The starting design is a 64-residue minibinder that lays its second and third helices across the strands and loops of its target, the bacterial colanic acid biosynthesis acetyltransferase WcaF.

Target: MIDFSRFRNPEFHRGAPRWKEVLWWIVRSLLFAPWFPLPSSMKVAVLRVFGAKVGRKVVIRSRVNITFPWRLEIGDHVWIGDDVFILSLDRVKIGSHVCISQGAFFCTGSHDHRKDTFDLITAPISIGDRSWVAARAFIGPGVTAGPDVVIGAGAVVVRDVPEGMAAYGSPARLRPAR

Starting design: MSDDDDFSEEEKENLKRAERIEKRLKKLGDKDALEFFQDMTKHKGLRPGLLDFFEEQVEFLESQ

The predicted pose of the binder on its target:
């Protein structure tokens, strides 16, 4: 039986004062969580106010969930589809000319189940330029993918995807993208 | 017509795919999607992978 009273985060830092995190949770619930569309320019502006680096011509669709915007970097010409979840407990960097389809999950954190304290382990995620992360793909902690990669729909990617490769399946296997 | 004669069969097919995508995006009335598509496709010709992405997105958006 897991004893949740023993959870610890000894090396985890939230990266902002508590009031900023609380304010972000309120703003996220009002402006990002609703299913009705709001302008991408407004969402981008709000992300920048909260410390994200976001380039030009970025589209952010409905119900996109971003945990800590101050750990997010997005280049130019990026599509972030509906229901994308960016669990930015560590840095998430998305390059330029990147298309992220609906429901993709960027998961920078996991708990170490081998320890009775279930320590939070975080590692950054990077997606290189000109890449496509297809619908409902899962990208695990510490993954570097790209540039020029395709991560197939529903793929579970827990290892790096080198330039020009495609990753499909669960767990993902690699082949040339084309 | 002369433009068609100057393109490979793959390029002609890609142009037709792009025309269909744009028409469907206009019918949806999704300004962000249309502008993103037009911006991403004004570079030197159309990548098949980009067209695959947009075909997937149009189908998804139409299903909403």
């Amino acid at each position: 039986m897991i004893d949740f009273s023993r959870f610890r985060n000894p090396e985890f830092h939230r990266g902002a004062p508590r009031w900023k995190e609380v304010l972000w949770w309120i703003v996220r619930s009002l402006l990002f969580a609703p299913w009705f569309p709001l302008p991408s320019s407004m969402k981008v502006a709000v992300l920048r106010v909260f410390g994200a680096k976001v380039g030009r011509k970025v589209v952010i669709r409905s119900r996109v969930n971003i945990t800590f915007p101050w750990r997010l970097e997005i280049g130019d010409h990026v599509w972030i589809g509906d229901d994308v979840f960016i669990l930015s407990l560590d840095r998430v960097k998305i390059g330029s000319h990147v298309c992220i389809s609906q429901g993709a999950f960027f998961c920078t954190g996991s708990h170490d189940h081998r320890k009775d304290t279930f320590d939070l382990i975080t590692a950054p995620i990077s997606i290189g330029d000109r890449s496509w992360v297809a619908a409902r793909a899962f990208i695990g902690p510490g993954v570097t993918a790209g540039p020029d990669v395709v991560i197939g729909a529903g793929a579970v990617v827990v290892r790096d995807v080198p330039e020009g490769m495609a990753a499909y399946g669960s767990p993902a296997r690699l082949r040339p993208a084309r | 017509m002369s433009d068609d004669d100057d393109f490979s069969e793959e390029e002609k097919e890609n142009l037709k795919r792009a025309e269909r995508i744009e028409k469907r995006l206009k019918k949806l009335g999704d300004k962000d999607a249309l502008e993103f598509f037009q911006d991403m496709t004004k570079h030197k010709g159309l990548r098949p992978g980009l067209l695959d992405f947009f075909e997937e997105q149009v189908e998804f958006l139409e299903s909403q």

All structures here are models, and their binding effects are computed rather than measured.

In binder helix 2, F36 rests against target V59, H77, V78, W79 and C99. In helix 3, F53 covers target W79, C99 and W132. Polar links to target S40, K57, R61, S101 and Q102 surround this aromatic core. Each round modifies the template, the best design so far.

The first round combines F36W, K42Q, F60K and L61V. F36 lies in the core, K42 has no lasting contact, F60 leans on target D82 and Q102, and L61 grazes target R61 and D82. In the model, these replacements render the binder far less sticky. No reliable pose emerges, so crowding by the larger tryptophan is only a possibility.

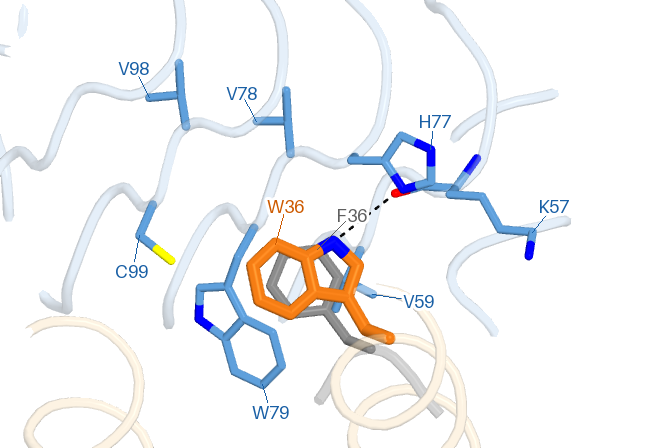
F36W (old side chain gray, new orange) with target V59, H77, W79 and C99 (blue). These views use one predicted model apiece and draw its polar contacts as dashes; a bond that most other predictions lack is treated as absent in the text.

Next, D30Q replaces the salt-bridge partner of target R61, and F60Y adds a hydroxyl beside target D82 and Q102. The prediction: a far worse binder. Its placement is uncertain, though losing the charge pair may contribute.

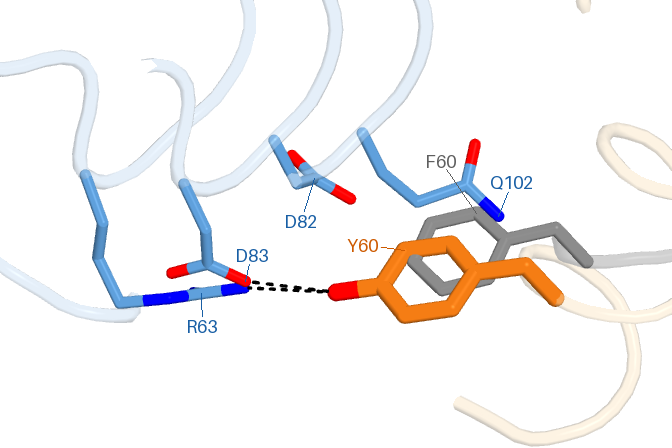
F60Y with target R63, D82, D83 and Q102.

F53K and F60S remove the rings facing target W79, C99 and W132, and target D82 and Q102, respectively. Should they be adopted, the target is expected to be held far more weakly. The binder shifts, S60 hydrogen-bonds to target Q102, and K53 retains only target W132. Lysine probably covers this nonpolar patch poorly.

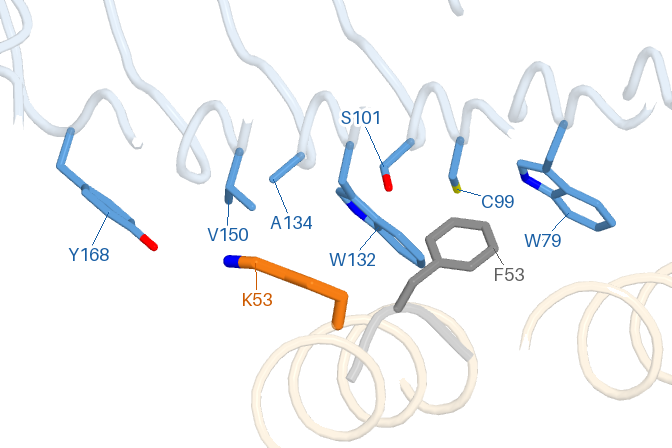
F53K with target W79, C99 and W132.

The fourth round joins F36W in the core to D30Y, D32L and E56I, which replace the polar partners of target R61, S40 and S101. The set is predicted to be highly detrimental. The model settles on no dependable pose, perhaps because those polar links help orient the helices.

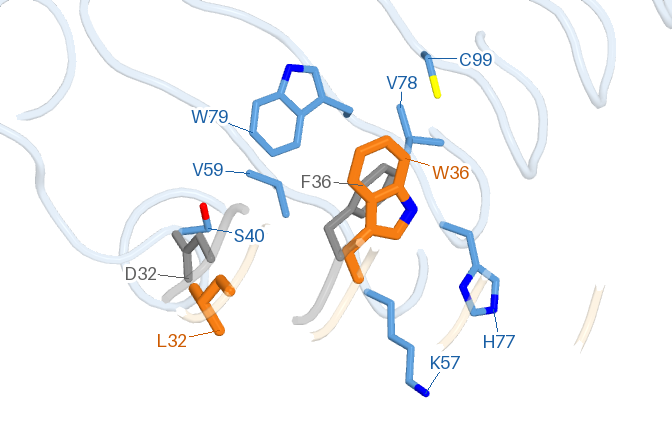
F36W and D32L, laid onto the template's pose, with target S40, V59 and W79.

E56K reverses a charge that hydrogen-bonds to target S101, while F60Y alters the ring on target D82 and Q102. As a result, computed affinity decreases sharply. There is no trustworthy arrangement from which to read a cause.

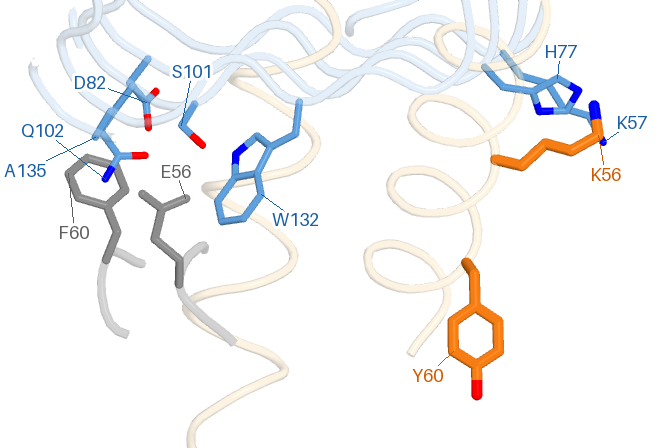
E56K and F60Y, laid onto the template's pose, with target D82, S101 and Q102.

D32E lengthens the acid bonded to target S40, and F53R puts a charge against target W79, C99 and W132. This variant's predicted binding underperforms the template. E32 engages target S40 more fully and pairs with target R61, but R53 keeps only target W132. The lost core packing probably outweighs any polar gain.

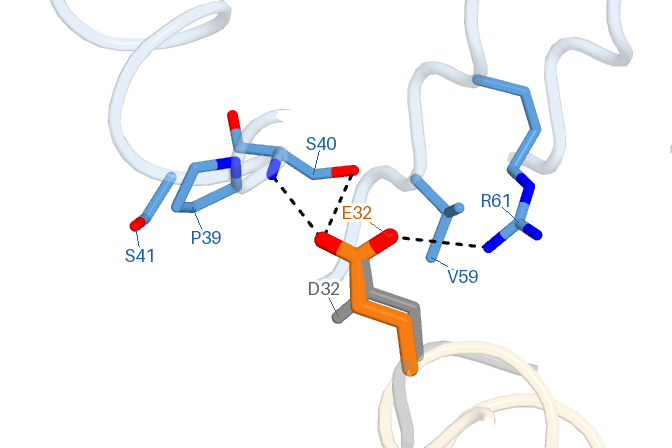
D32E with target S40, V59 and R61.

The seventh round brings K42A, R47Y, E56D and Q57N. K42 is free of the target, R47 grazes target R130, and E56 and Q57 bond to target S101, with Q57 also reaching Q102. The replacements render the modelled binder far less sticky. It docks differently, with Y47 on target W132, N57 on target R61 and W79, and D56 paired with R61 but near the like charge of target D82. The shorter side chains may fail to reach their former partners.

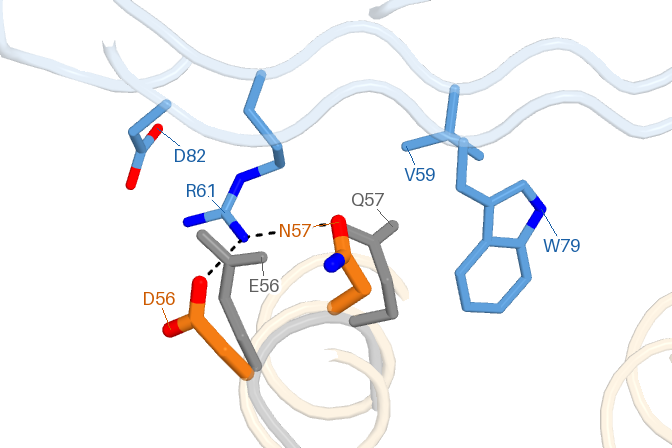
E56D and Q57N with target R61, W79 and D82, the old binder laid onto the new pose.

F53V alone shrinks the side chain spanning target W79, C99 and W132. The computed result: a far worse binder. Valine keeps C99 and W132 but misses W79, and binder D52 and E56 lose their contacts. Nonpolar character is apparently insufficient without the ring's reach.

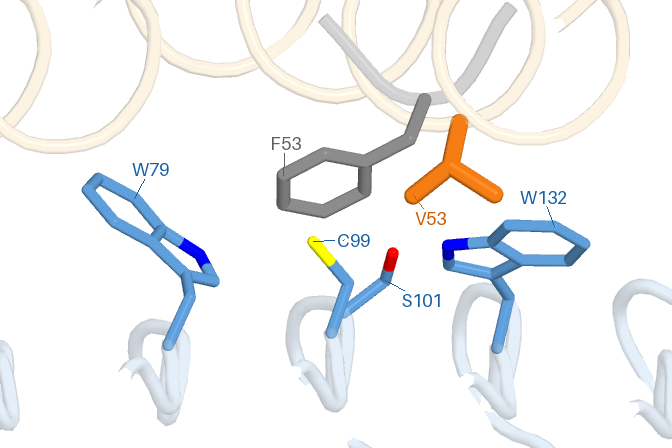
F53V with target W79, C99, S101 and W132.

D32E, at the hydrogen bond to target S40, now accompanies L61I, at a glancing contact with target R61 and D82. Should both be adopted, the target is expected to be held more tightly. E32 packs against target S40 and bonds to its side chain and backbone, while I61 only brushes target R61 and W79. The fuller grip on serine may help, though neither replacement is isolated. This variant becomes the template.

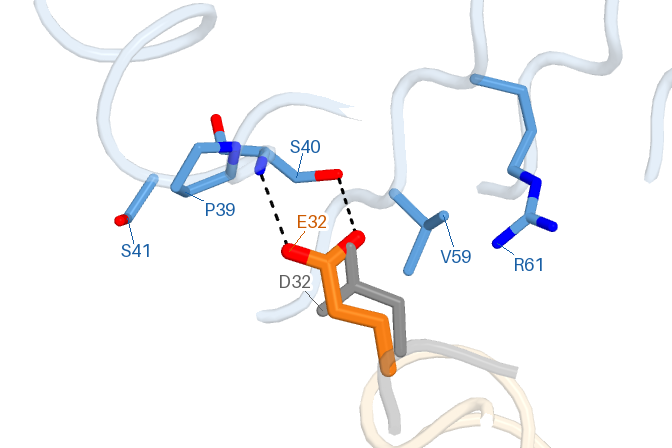
D32E with target P39, S40, S41 and R61.

E32D shortens that acid at target S40 again, and F60N removes the ring beside target D82 and Q102. The pair is predicted to be detrimental. D32 preserves the serine contacts, and N60 bonds to target D82 and touches Q102. Reduced aromatic surface may matter, but the contacts offer no clear explanation.

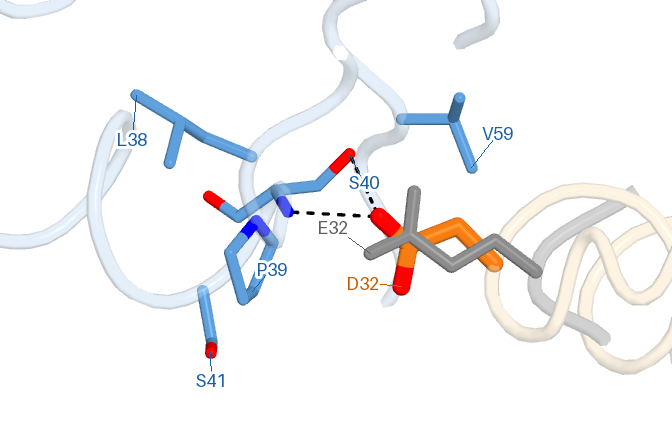
E32D with target P39, S40 and V59.

The next round combines H43E, G49W, F60Y and I61F. F60 rests on target D82 and Q102, whereas H43 only skims target H77 and H97, G49 target W132, and I61 target R61 and W79. As a result of these replacements, predicted affinity decreases. In a shifted pose, E43 bonds to target H97, W49 reaches the patch around target V150, and F61 meets target W79. Y60 disengages and D30 loses target R61, which may outweigh these gains.

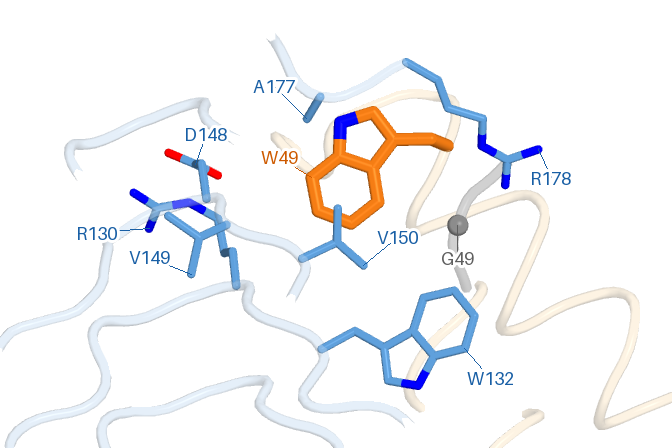
G49W with target D148, V149, V150, A177 and R178.

G49W is then made alone, at the glycine skimming target W132. This variant's modelled binding outperforms the template, which it replaces. W49 spreads over target C99, R130, S131, W132 and V150, and binder R47 pairs with target D148, although it also nears the positive R130. The indole probably fills space that glycine leaves empty, extending the core.

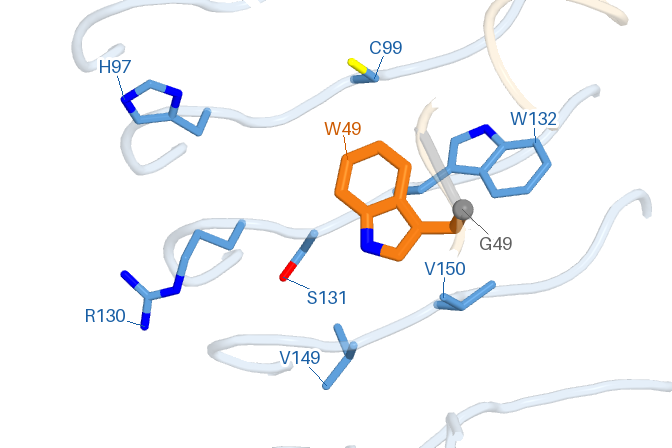
G49W with target C99, R130, S131, W132 and V150.

D52A trims a side chain lying against target W132, and F60Y modifies the ring on target D82 and Q102. Together they render the binder far less sticky in the model. The pose moves, neither new residue holds a contact, and D30 parts from target R61. Alanine may be too small to help seat helix 3.

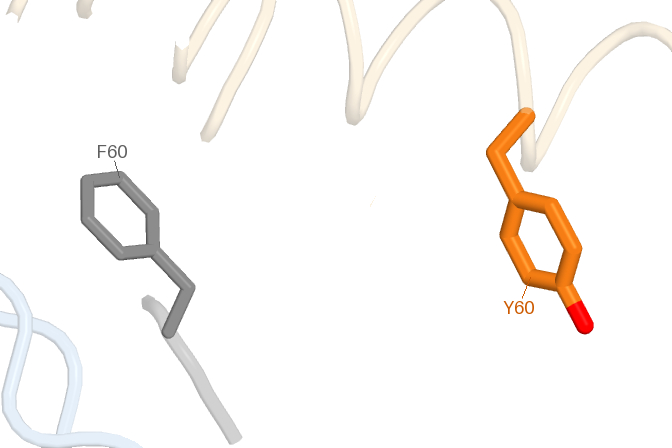
F60Y, the old binder laid onto the new pose, with no target residue near enough to draw.

D52A and F60Y recur with H43S and Q57E. Here H43 touches target H97, and Q57 lies on target W79 while bonding to S101 and Q102. The prediction: a far worse binder. S43 bonds to target H97, but the binder shifts and A52, E57 and Y60 all lack stable partners. The alanine is again a suspect, though it is never tested alone.

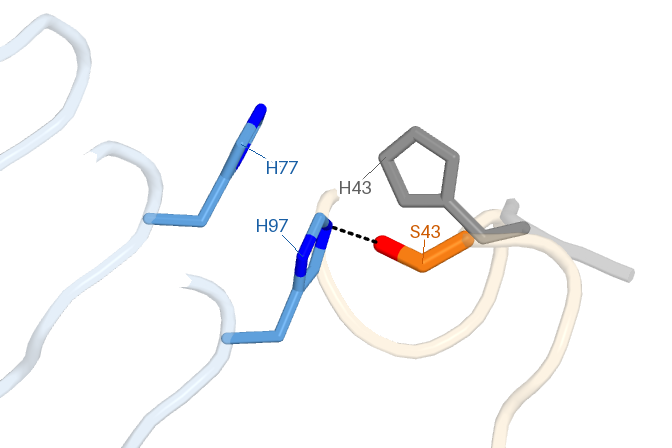
H43S with target H77 and H97.

F60Y by itself adds a hydroxyl to the ring facing target D82 and Q102. Should it be adopted, the target is expected to be held about equally tightly, so the template stands. Y60 keeps the packing and bonds to D82, perhaps just repaying the cost of shedding water. Tyrosine alone therefore seems unlikely to explain the earlier losses.

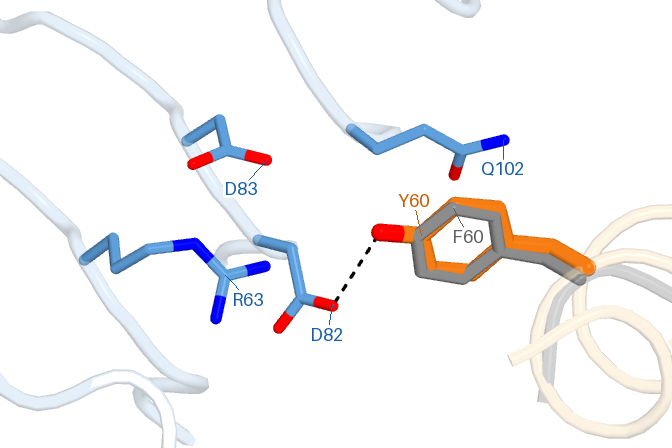
F60Y with target R63, D82, D83 and Q102.

Another round combines H43S, K44I, D52E and F60Y. H43 touches target H97, K44 has no lasting partner, D52 meets target W132, and F60 meets target D82 and Q102. The set is predicted to be beneficial, and it is retained. S43 bonds to target H97 and touches H77, I44 packs against H97, E52 keeps target W132, and Y60 bonds to target D82, although R47 loses target D148. Closer engagement of the histidines, with the W132 contact preserved, may explain the gain, but no single replacement can be credited.

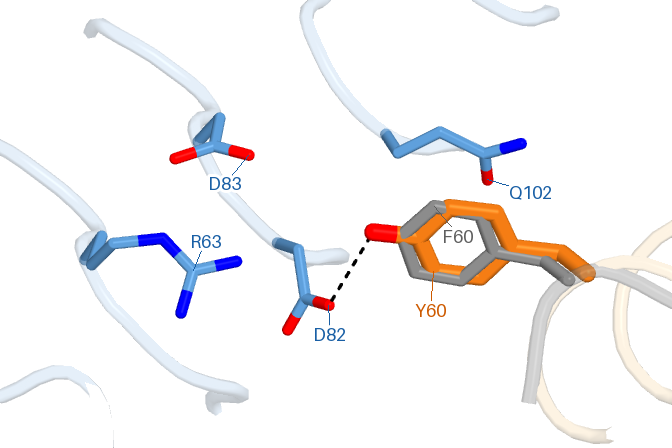
F60Y beside target D82 and Q102.

This variant is the best overall, with predicted binding far better than at the start. It carries D32E, H43S, K44I, G49W, D52E, F60Y and L61I.

Final design: MSDDDDFSEEEKENLKRAERIEKRLKKLGDKEALEFFQDMTKSIGLRPWLLEFFEEQVEYIESQ

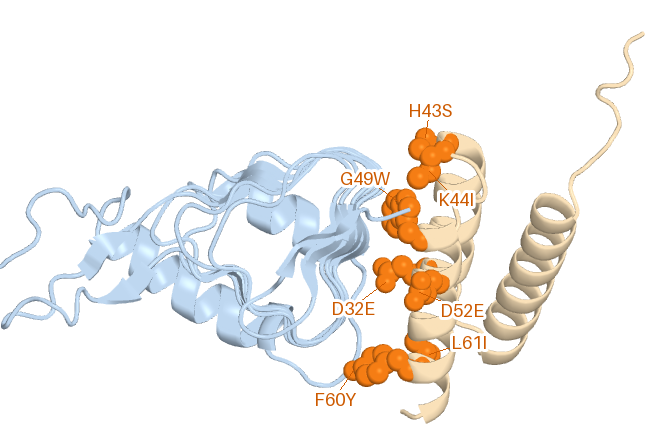
The final complex, with the target pale blue, the binder pale orange and the changed side chains as orange spheres.

The predictions favor an aromatic core of binder F36, F53 and W49 over the target surface formed by V59, W79, C99 and W132, with the clearest evidence at positions 49 and 53. Around it, they favor acids at binder positions 30 and 32 facing target R61 and S40, and long polar side chains at 56 and 57 for target S101 and Q102. Either phenylalanine or tyrosine suits binder position 60. An acid at 52 beside target W132, and serine and isoleucine at 43 and 44 beside target H97, are supported only in combination. The changes to avoid are a small or charged residue at 53 and, less certainly, tryptophan at 36, alanine at 52, loss of the ring at 60, and removal or shortening of the polar anchors.